# A nanobody against a Saprolegniaceae Rho-GAP domain-containing protein

The binder covered a surface made of several helices and a neighboring loop, close to the C-terminal end of the target chain. The target was a Rho-GAP domain-containing protein from Saprolegniaceae, possibly a single domain of it, and the binder was a nanobody (VHH).

Target sequence: MVLFEACFAPEPPASTCCIGAPYGTSHDLHIYYNYEAARFEVKGDAGRSLGAWNMNQHFNLPITHMPRTELRPYTERIPAVLVMLQHQFALHQGHVMPYIFRESPGKAARDRAIAAINSGTFRGADVDDVRIVADLIKVWFRELPTPLLHRVSMAAMDKFVHSEGTALPDLDPTEHAILLWLADLLLHVASAEKSNHMGIEQLSIILAPNLIRLDTPNPMVAVAASKASVDFLRHFLLERRKELAA

Starting nanobody: QVQLQESGGGLVQAGGSLRLSCAASGGFFFPSNMAWFRQAPGKAREFAAGISWDDDRTDYEDSVKGRFTISRDNAKNTMYLQMNSLKPEDTAVYYCAAVHLFGVSLRGMQKLGAYWGKGTQVTVSS

The predicted pose of the binder on its target:
């Protein structure tokens, strides 16, 4: 697939060398998306934007090597690219798009979006199919060097499910905030199920594979792990929905 | 970091009107759900009115329904509260709140770690 081929460039990301990575300086800077300029910018650096957006800066990197920004109510900073994708999803009313996240976008529209991202010229006006935004969200999770749920064993997933959501696994705080961010996005989509035909169960089936990595040749283990991840995500969404309704 | 700034508070006689504004700055962008909360002297902060970003759904606390009208201007990143037929019981500090959540209850923002303004005093004399 063209999008995945661009994301799967055989060279490791520059940040894998760990030298010169900006992650140690993020506490003194605020990164935000400038909607008029269609780019990420650094608050406090008068007259100069550091926020050119392309796939090599925001995809296929450890979370600690990506620009991150404050987004309340989340208690940890969220990867800036996810905040931009969230905004584009909202602008194009992605939550009412039929079969969103399940159906792929048209190839021509996808190719144009990738080219704009890679040249640093991506703008909201260039999105003519919001399914591109949904695909980029899935790609972001799938291409993490370490999957989001890497700290959550299949046993911990099963325990959470059988406790009806009361035995939440011990998650890294940043990974937990990103999971909550994803949950809230998916719950918004599910609230429009009448229009988009995508409820919590369907969204869990589609999204859960992007949160884990299976590296076993045993098909029984792979099926069990896949089912555990779907059940875990479904119950996480149900518990979050109850929390937000309270 | 996002900053919320309220304005428009002041002293007014009962039966009068005020219009509060809440301007967002510092990288705060659409989409966000926004609300007004108020805190009378010696009382807990309470929800007054809220507005969603995606369908202009509004919610009001029962004691202000029909008298208060919440609205927003996304081009100016500003939310408004038109307060009519003011009563002495409406005397409070009014706070603006915002979150970047979709589908959340507008009343529940104070439990979720929202952005908050510093507040503006509204005093209604008899």
């Amino acid at each position: 697939m063209v999008l995945f081929e661009a994301c799967f460039a055989p060279e490791p990301p520059a940040s894998t060398c760990c030298i010169g990575a900006p992650y140690g300086t993020s506490h003194d800077l605020h990164i935000y998306y400038n909607y008029e300029a269609a780019r990420f910018e650094v608050k406090g650096d008068a007259g100069r934007s550091l926020g050119a957006w392309n796939m090599n800066q925001h995809f296929n990197l450890p979370i600690t090597h990506m620009p991150r920004t404050e987004l309340r109510p989340y208690t940890e900073r969220i990867p800036a690219v996810l905040v931009m994708l969230q905004h584009q999803f909202a602008l194009h009313q992605g939550h009412v798009m039929p079969y969103i996240f399940r159906e792929s976008p048209g190839k021509a529209a996808r190719d144009r979006a990738i080219a704009a991202i890679n040249s640093g010229t991506f703008r909201g006006a260039d999105v003519d199919d919001v399914r591109i935004v949904a695909d980029l969200i899935k790609v972001w999770f799938r291409e993490l060097p370490t999957p989001l749920l890497h700290r959550v064993s299949m046993a911990a997933m099963d325990k959470f499910v059988h406790s009806e959501g009361t035995a939440l696994p011990d998650l890294d705080p940043t990974e937990h905030a990103i999971l909550l961010w994803l949950a809230d996005l998916l719950l918004h989509v599910a609230s429009a199920e009448k229009s988009n035909h995508m409820g919590i169960e369907q969204l869990s089936i589609i999204l859960a594979p992007n949160l884990i990595r299976l590296d076993t040749p045993n098909p029984m283990v792979a099926v069990a792990a896949s089912k555990a991840s779907v059940d875990f995500l479904r119950h996480f969404l149900l518990e979050r929905r109850k929390e937000l309704a309270a | 970091q996002v900053q919320l700034q309220e304005s428009g508070g002041g002293l007014v006689q009962a039966g009068g009107s005020l219009r509060l504004s809440c301007a967002a700055s510092g990288g705060f962008f659409f989409p966000s759900n926004m609300a007004w909360f108020r805190q009378a002297p010696g009382k807990a902060r309470e929800f007054a009115a809220g507005i969603s970003w995606d369908d202009d759904r509004t919610d009001y606390e029962d004691s202000v329904k029909g008298r208060f009208t919440i609205s927003r201007d996304n081009a100016k990143n500003t939310m408004y509260l038109q307060m009519n037929s003011l009563k002495p019981e409406d005397t409070a500090v009014y706070y603006c709140a915002a979150v970047h959540l979709f589908g959340v209850s507008l009343r529940g923002m104070q439990k979720l770690g929202a952005y908050w303004g510093k507040g503006t005093q509204v005093t209604v004399s008899s």

Nothing here was measured: the structures were predicted, and each effect on binding was a model's judgment of the interface. Residues are numbered sequentially along each chain, not by an antibody scheme. Each design was made from the best one so far, called the working design, and compared with it.

At the start, the binder's CDR3 spanned the target loop around Arg72 and Pro73 and the helical residues Asp184, His188 and Leu244. Phe30 of CDR1 rested on target Ala90 and Leu91, while Trp53 and Asp54 of CDR2 met target His188.

## The Arg72 loop and the Ala90 helix

The first design changed His100 to Ile in CDR3 and scored level with the starting nanobody. The histidine had packed against target Leu71 and shared a backbone hydrogen bond with Arg72. Isoleucine kept the packing without that bond, and binder Trp53 and Phe102 lost contact with target Ala90 and Gln86, respectively. These contacts appeared dispensable, but the substitution brought no gain and was not kept.

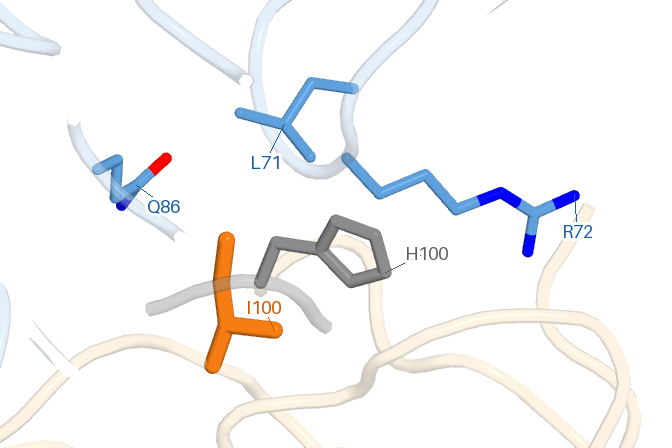
His100 to Ile is shown near target Leu71, Arg72 and Gln86, with the old side chain gray, the new one orange and target residues blue. Each close-up shows one of several predicted models, with close polar atoms joined by dashes; the text goes by what most predictions agree on, which may be fewer bonds.

In CDR1, Pro31 to Thr left predicted binding about the same. Proline had rested on target Ala90, whereas threonine only grazed His87 and Ala90. Binder Phe28 gained packing against target His87, which may have offset the looser fit. The working design stayed as it was.

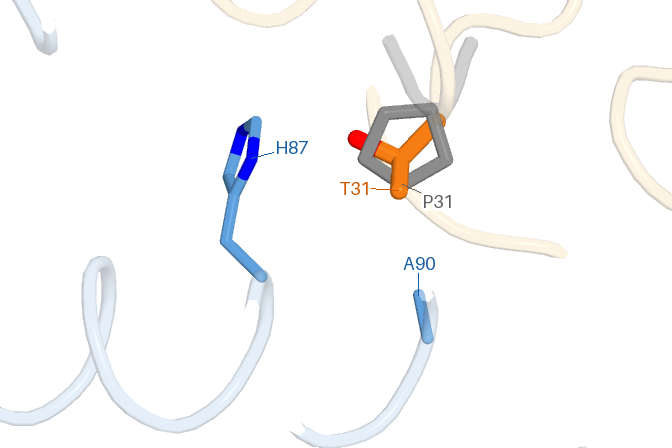
Pro31 to Thr is shown beside target His87 and Ala90.

## CDR3 between Pro73 and Leu244

Leu101 to Pro made the nanobody far less likely to bind, by the model. Leucine had lain against target Pro73 and Asp184, bridging the loop and a helix. The variant could not be placed reliably, so its contacts were unknown. Proline lacks leucine's reach and restricts the backbone, and either property could have disrupted this part of CDR3. Leucine was retained.

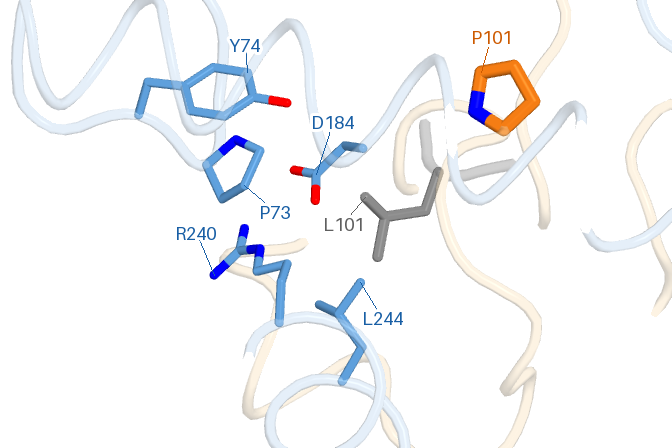
Leu101 to Pro is shown among target Pro73, Tyr74, Asp184, Arg240 and Leu244.

Changing Leu112 to Asp gave a poorer predicted binder, which was set aside. The leucine had made a hydrophobic contact with target Leu244, and the model found no trustworthy arrangement for the variant. A short, charged side chain is costly to shield from water and was probably a poor partner for that nonpolar residue.

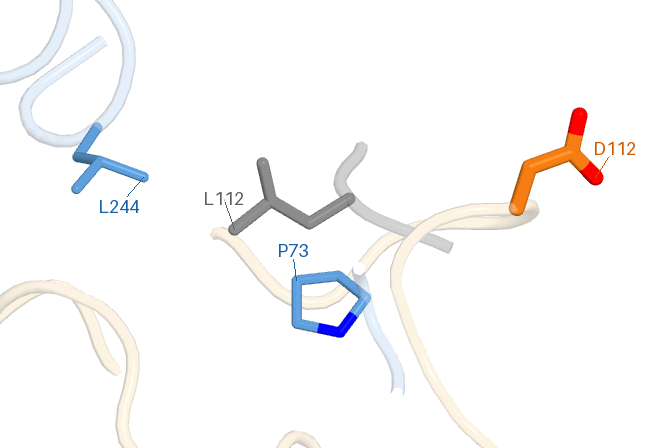
Leu112 to Asp is shown with target Pro73 and Leu244, the variant laid onto the earlier design's pose.

The next design combined Val99 to Gly, Val104 to Thr and Ala114 to Gly, and it scored far below the working design. Val99 had lightly touched target Arg72 and Pro73, Val104 had brushed target Leu244, and the backbone of Ala114 had hydrogen-bonded to target Arg72. No dependable pose emerged afterward. The glycines may have loosened CDR3 while threonine added polarity beside a leucine, but their effects could not be separated. All three substitutions were dropped.

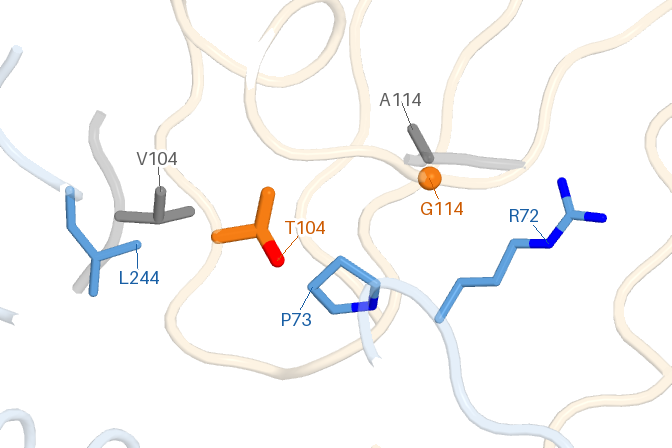
Val104 to Thr and Ala114 to Gly are shown with target Arg72, Pro73 and Leu244, the variant laid onto the earlier design's pose.

## The target's C-terminus and the middle of CDR3

Together, Pro31 to Thr, Ser105 to Asn and Gly108 to Arg were predicted to boost binding greatly. Ser105 had only skimmed target Leu244. In a shifted pose, Asn105 formed a backbone-to-backbone hydrogen bond with Leu244, packed against target Ala246 and hydrogen-bonded to that residue's backbone. Arg108 just reached Ala246, where glycine had made no steady contact, and Thr31 touched target Ala90 more lightly than proline had. Binder His100 lost its contacts with target Leu71 and Arg72, and binder Trp53 left Ala90.

The new hold on the target's C-terminus was a plausible source of the gain, especially as Pro31 to Thr alone had been neutral. No single substitution could be credited, however. All three were carried forward in the new working design.

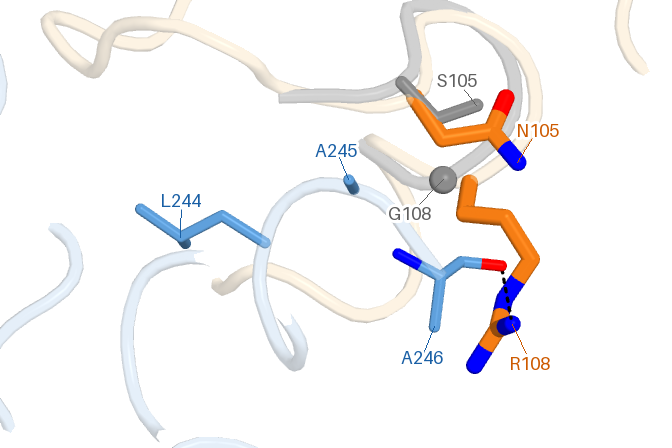
Ser105 to Asn and Gly108 to Arg are shown with target Leu244, Ala245 and Ala246, the old binder laid onto the new pose.

A design carrying Leu101 to Lys, Phe102 to Gln and Gln110 to Val was computed to be strongly unfavorable and was discarded. Leu101 had packed against target Pro73 and Asp184, and Phe102 against target His188, while Gln110 had no stable partner. The variant's position on the target was uncertain. Lysine might have been expected to pair with Asp184, but any such benefit did not rescue the combination. Loss of hydrophobic packing at 101 and 102 was a likely cause, though neither change was isolated.

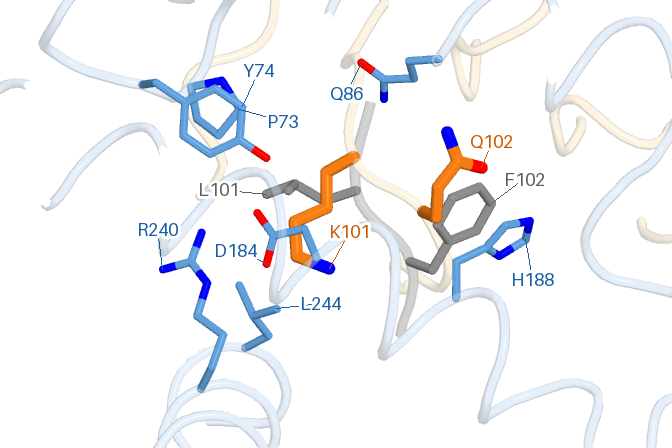
Leu101 to Lys and Phe102 to Gln are shown with target residues including Pro73, Gln86, Asp184 and His188.

With His100 to Asn, the nanobody was a better predicted binder and became the working design. Neither residue made steady contact with the target in this pose, so direct contacts did not explain the gain. An effect on the shape of CDR3 was one possibility.

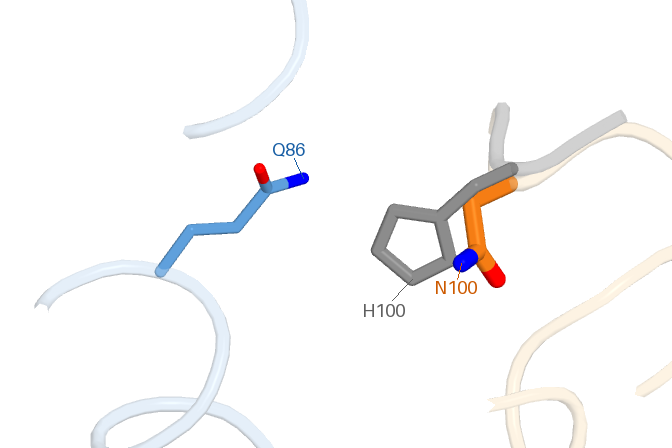
His100 to Asn is shown with target Gln86.

Arg108 to Pro was predicted to diminish binding sharply. In the working design, the arginine by now hydrogen-bonded to the backbone of target Ala246, whereas proline made no lasting contact. The pose moved, binder Asn105 lost its backbone bond to target Leu244, and binder Phe102 came away from target Ser191. New CDR1 contacts, from Gly27 to target Tyr35 and from Phe28 to target Tyr33 and Leu71, did not compensate. Proline cannot donate a hydrogen bond and may also have bent the loop, so the cause could have been either. Arginine stayed.

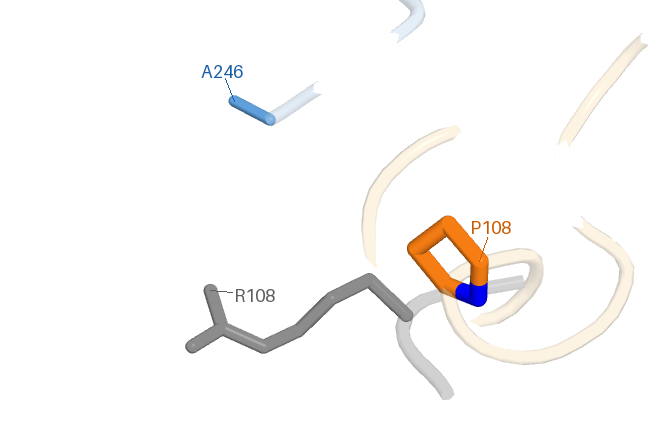
Arg108 to Pro is shown next to target Ala246.

## The edge of the CDR3 footprint

Changing Lys111 to Thr made no appreciable difference to predicted binding. Neither side chain engaged the target consistently, which suggested that the interface had little use for this positive charge. The substitution was not adopted.

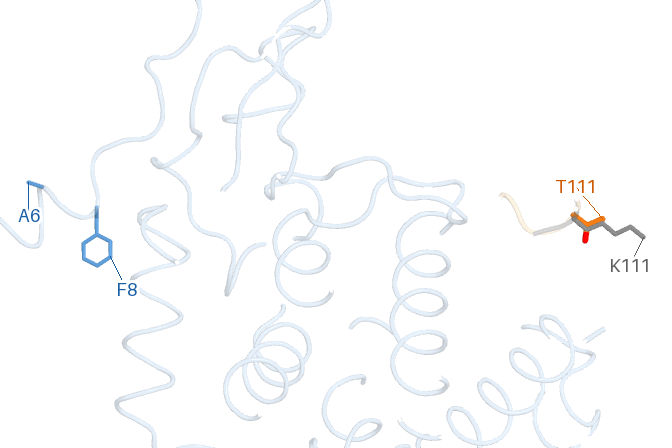
Lys111 to Thr is shown with target Ala6 and Phe8.

Lys111 to Ser scored about even with the working design and was also left out. Serine likewise found no regular partner on the target, supporting the view that this position tolerated both long and short polar side chains.

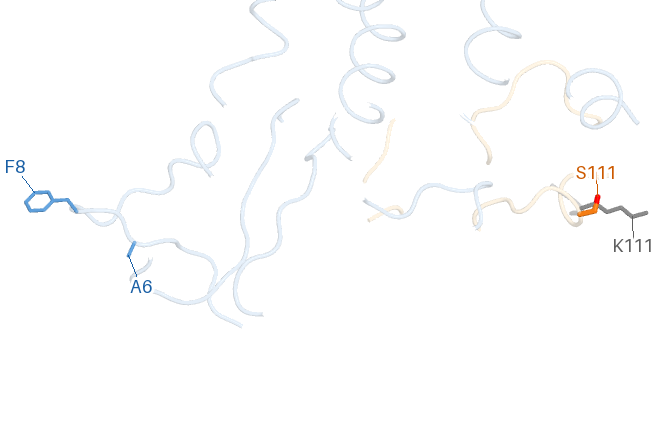
Lys111 to Ser is shown with target Ala6 and Phe8.

## CDR3 around Leu244

Val104 to Leu was computed to be neutral. Valine had made only glancing contact with target Leu244, and the longer leucine packed against it. Closer hydrophobic contact here was not enough to improve the prediction, and valine remained.

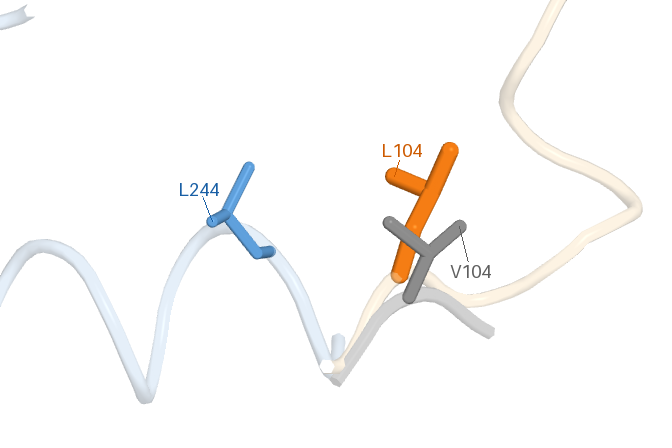
Val104 to Leu is shown beside target Leu244.

Leu101 to Met, Asn105 to Arg and Ala114 to Leu together made a design that was less likely to bind, by the model. Met101 preserved the packing on target Pro73 and Asp184 and added Leu244, and Leu114 kept the backbone bond to target Arg72. Arg105 lay against target Ala245, without the asparagine's bond to Leu244 or its packing on Ala246.

As the pose shifted, binder Phe28 traded target Gln86 and His87 for Phe40 and Val83, binder Phe30 gained target Tyr35, and binder Trp53 lost target His188. The looser hold on the C-terminus may have contributed, but the three substitutions were not tested separately, and none was kept.

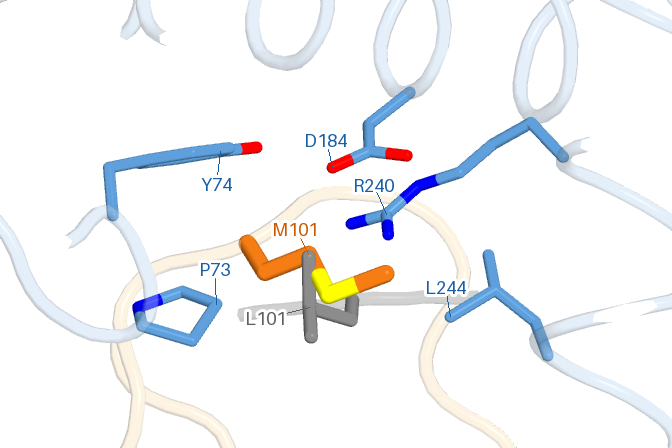
Leu101 to Met is shown among target Pro73, Tyr74, Asp184, Arg240 and Leu244.

On its own, Asn105 to Thr produced a far poorer predicted binder and was rejected. Threonine only brushed target Leu244, losing the backbone bond to it and the packing on Ala246. The nanobody settled differently, with Phe28 moving from target Gln86 to Val83 and Phe102 leaving target Ser191. Renewed contacts from binder Trp53 to target Ala90 and from binder Asp54 to target His188 did not make up the loss. Serine, arginine and threonine had all lacked the Leu244 bond, suggesting that asparagine's side chain helped position the backbone to form it.

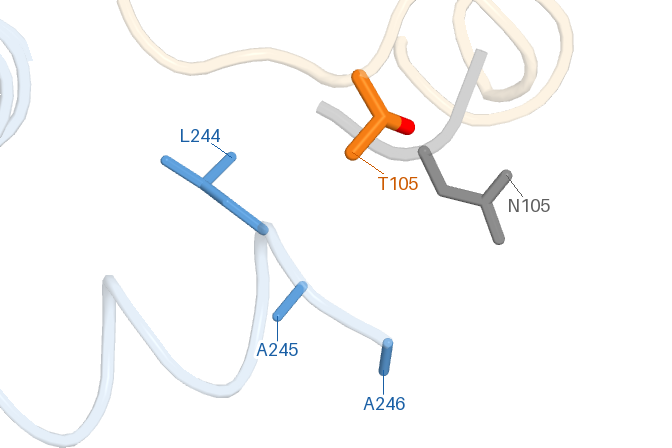
Asn105 to Thr is shown with target Leu244, Ala245 and Ala246.

## The whole interface

The best design carried Pro31 to Thr, His100 to Asn, Ser105 to Asn and Gly108 to Arg. It was a far better predicted binder than the starting nanobody, and its interface was modelled with confidence.

Final nanobody: QVQLQESGGGLVQAGGSLRLSCAASGGFFFTSNMAWFRQAPGKAREFAAGISWDDDRTDYEDSVKGRFTISRDNAKNTMYLQMNSLKPEDTAVYYCAAVNLFGVNLRRMQKLGAYWGKGTQVTVSS

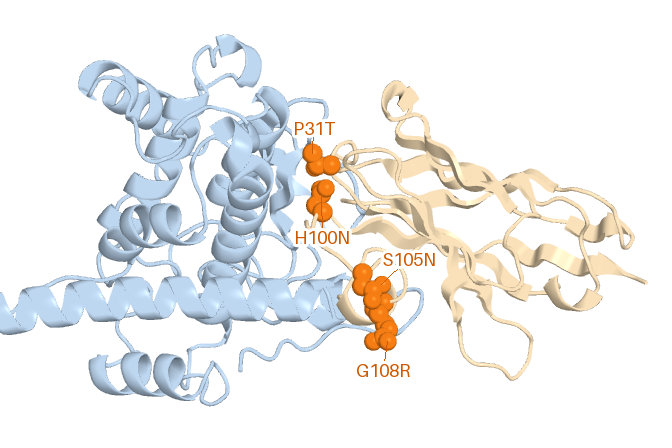
The final complex is shown with the target pale blue, the binder pale orange and the side chains that differ from the start as orange spheres.

The predictions favored a binder whose CDR3 held the target's C-terminus, with Asn105 bonded to the backbone of target Leu244 and Arg108 to that of Ala246. They also favored hydrophobic side chains in the same loop: Leu101 against target Pro73 and Asp184, Phe102 against target His188 and Ser191, and leucine over aspartate at 112. Asparagine was preferred to histidine at 100, for reasons the contacts did not reveal.

Around these positions, binder Ala114 and Tyr115 hydrogen-bonded to target Arg72, and Val99 lay on target Pro73. The binder's aromatic Phe28 and Phe30 covered the helix around target Ala90, and Trp53 met target His188, although none of these aromatics was varied.

The changes to avoid, by the model, were proline at 101 or 108, threonine at 105 and aspartate at 112. The combinations that put glycines at 99 and 114, polar residues at 101 and 102, or arginine at 105 were also disfavored. Small polar residues at 111 and leucine at 104 were tolerated but offered no predicted gain.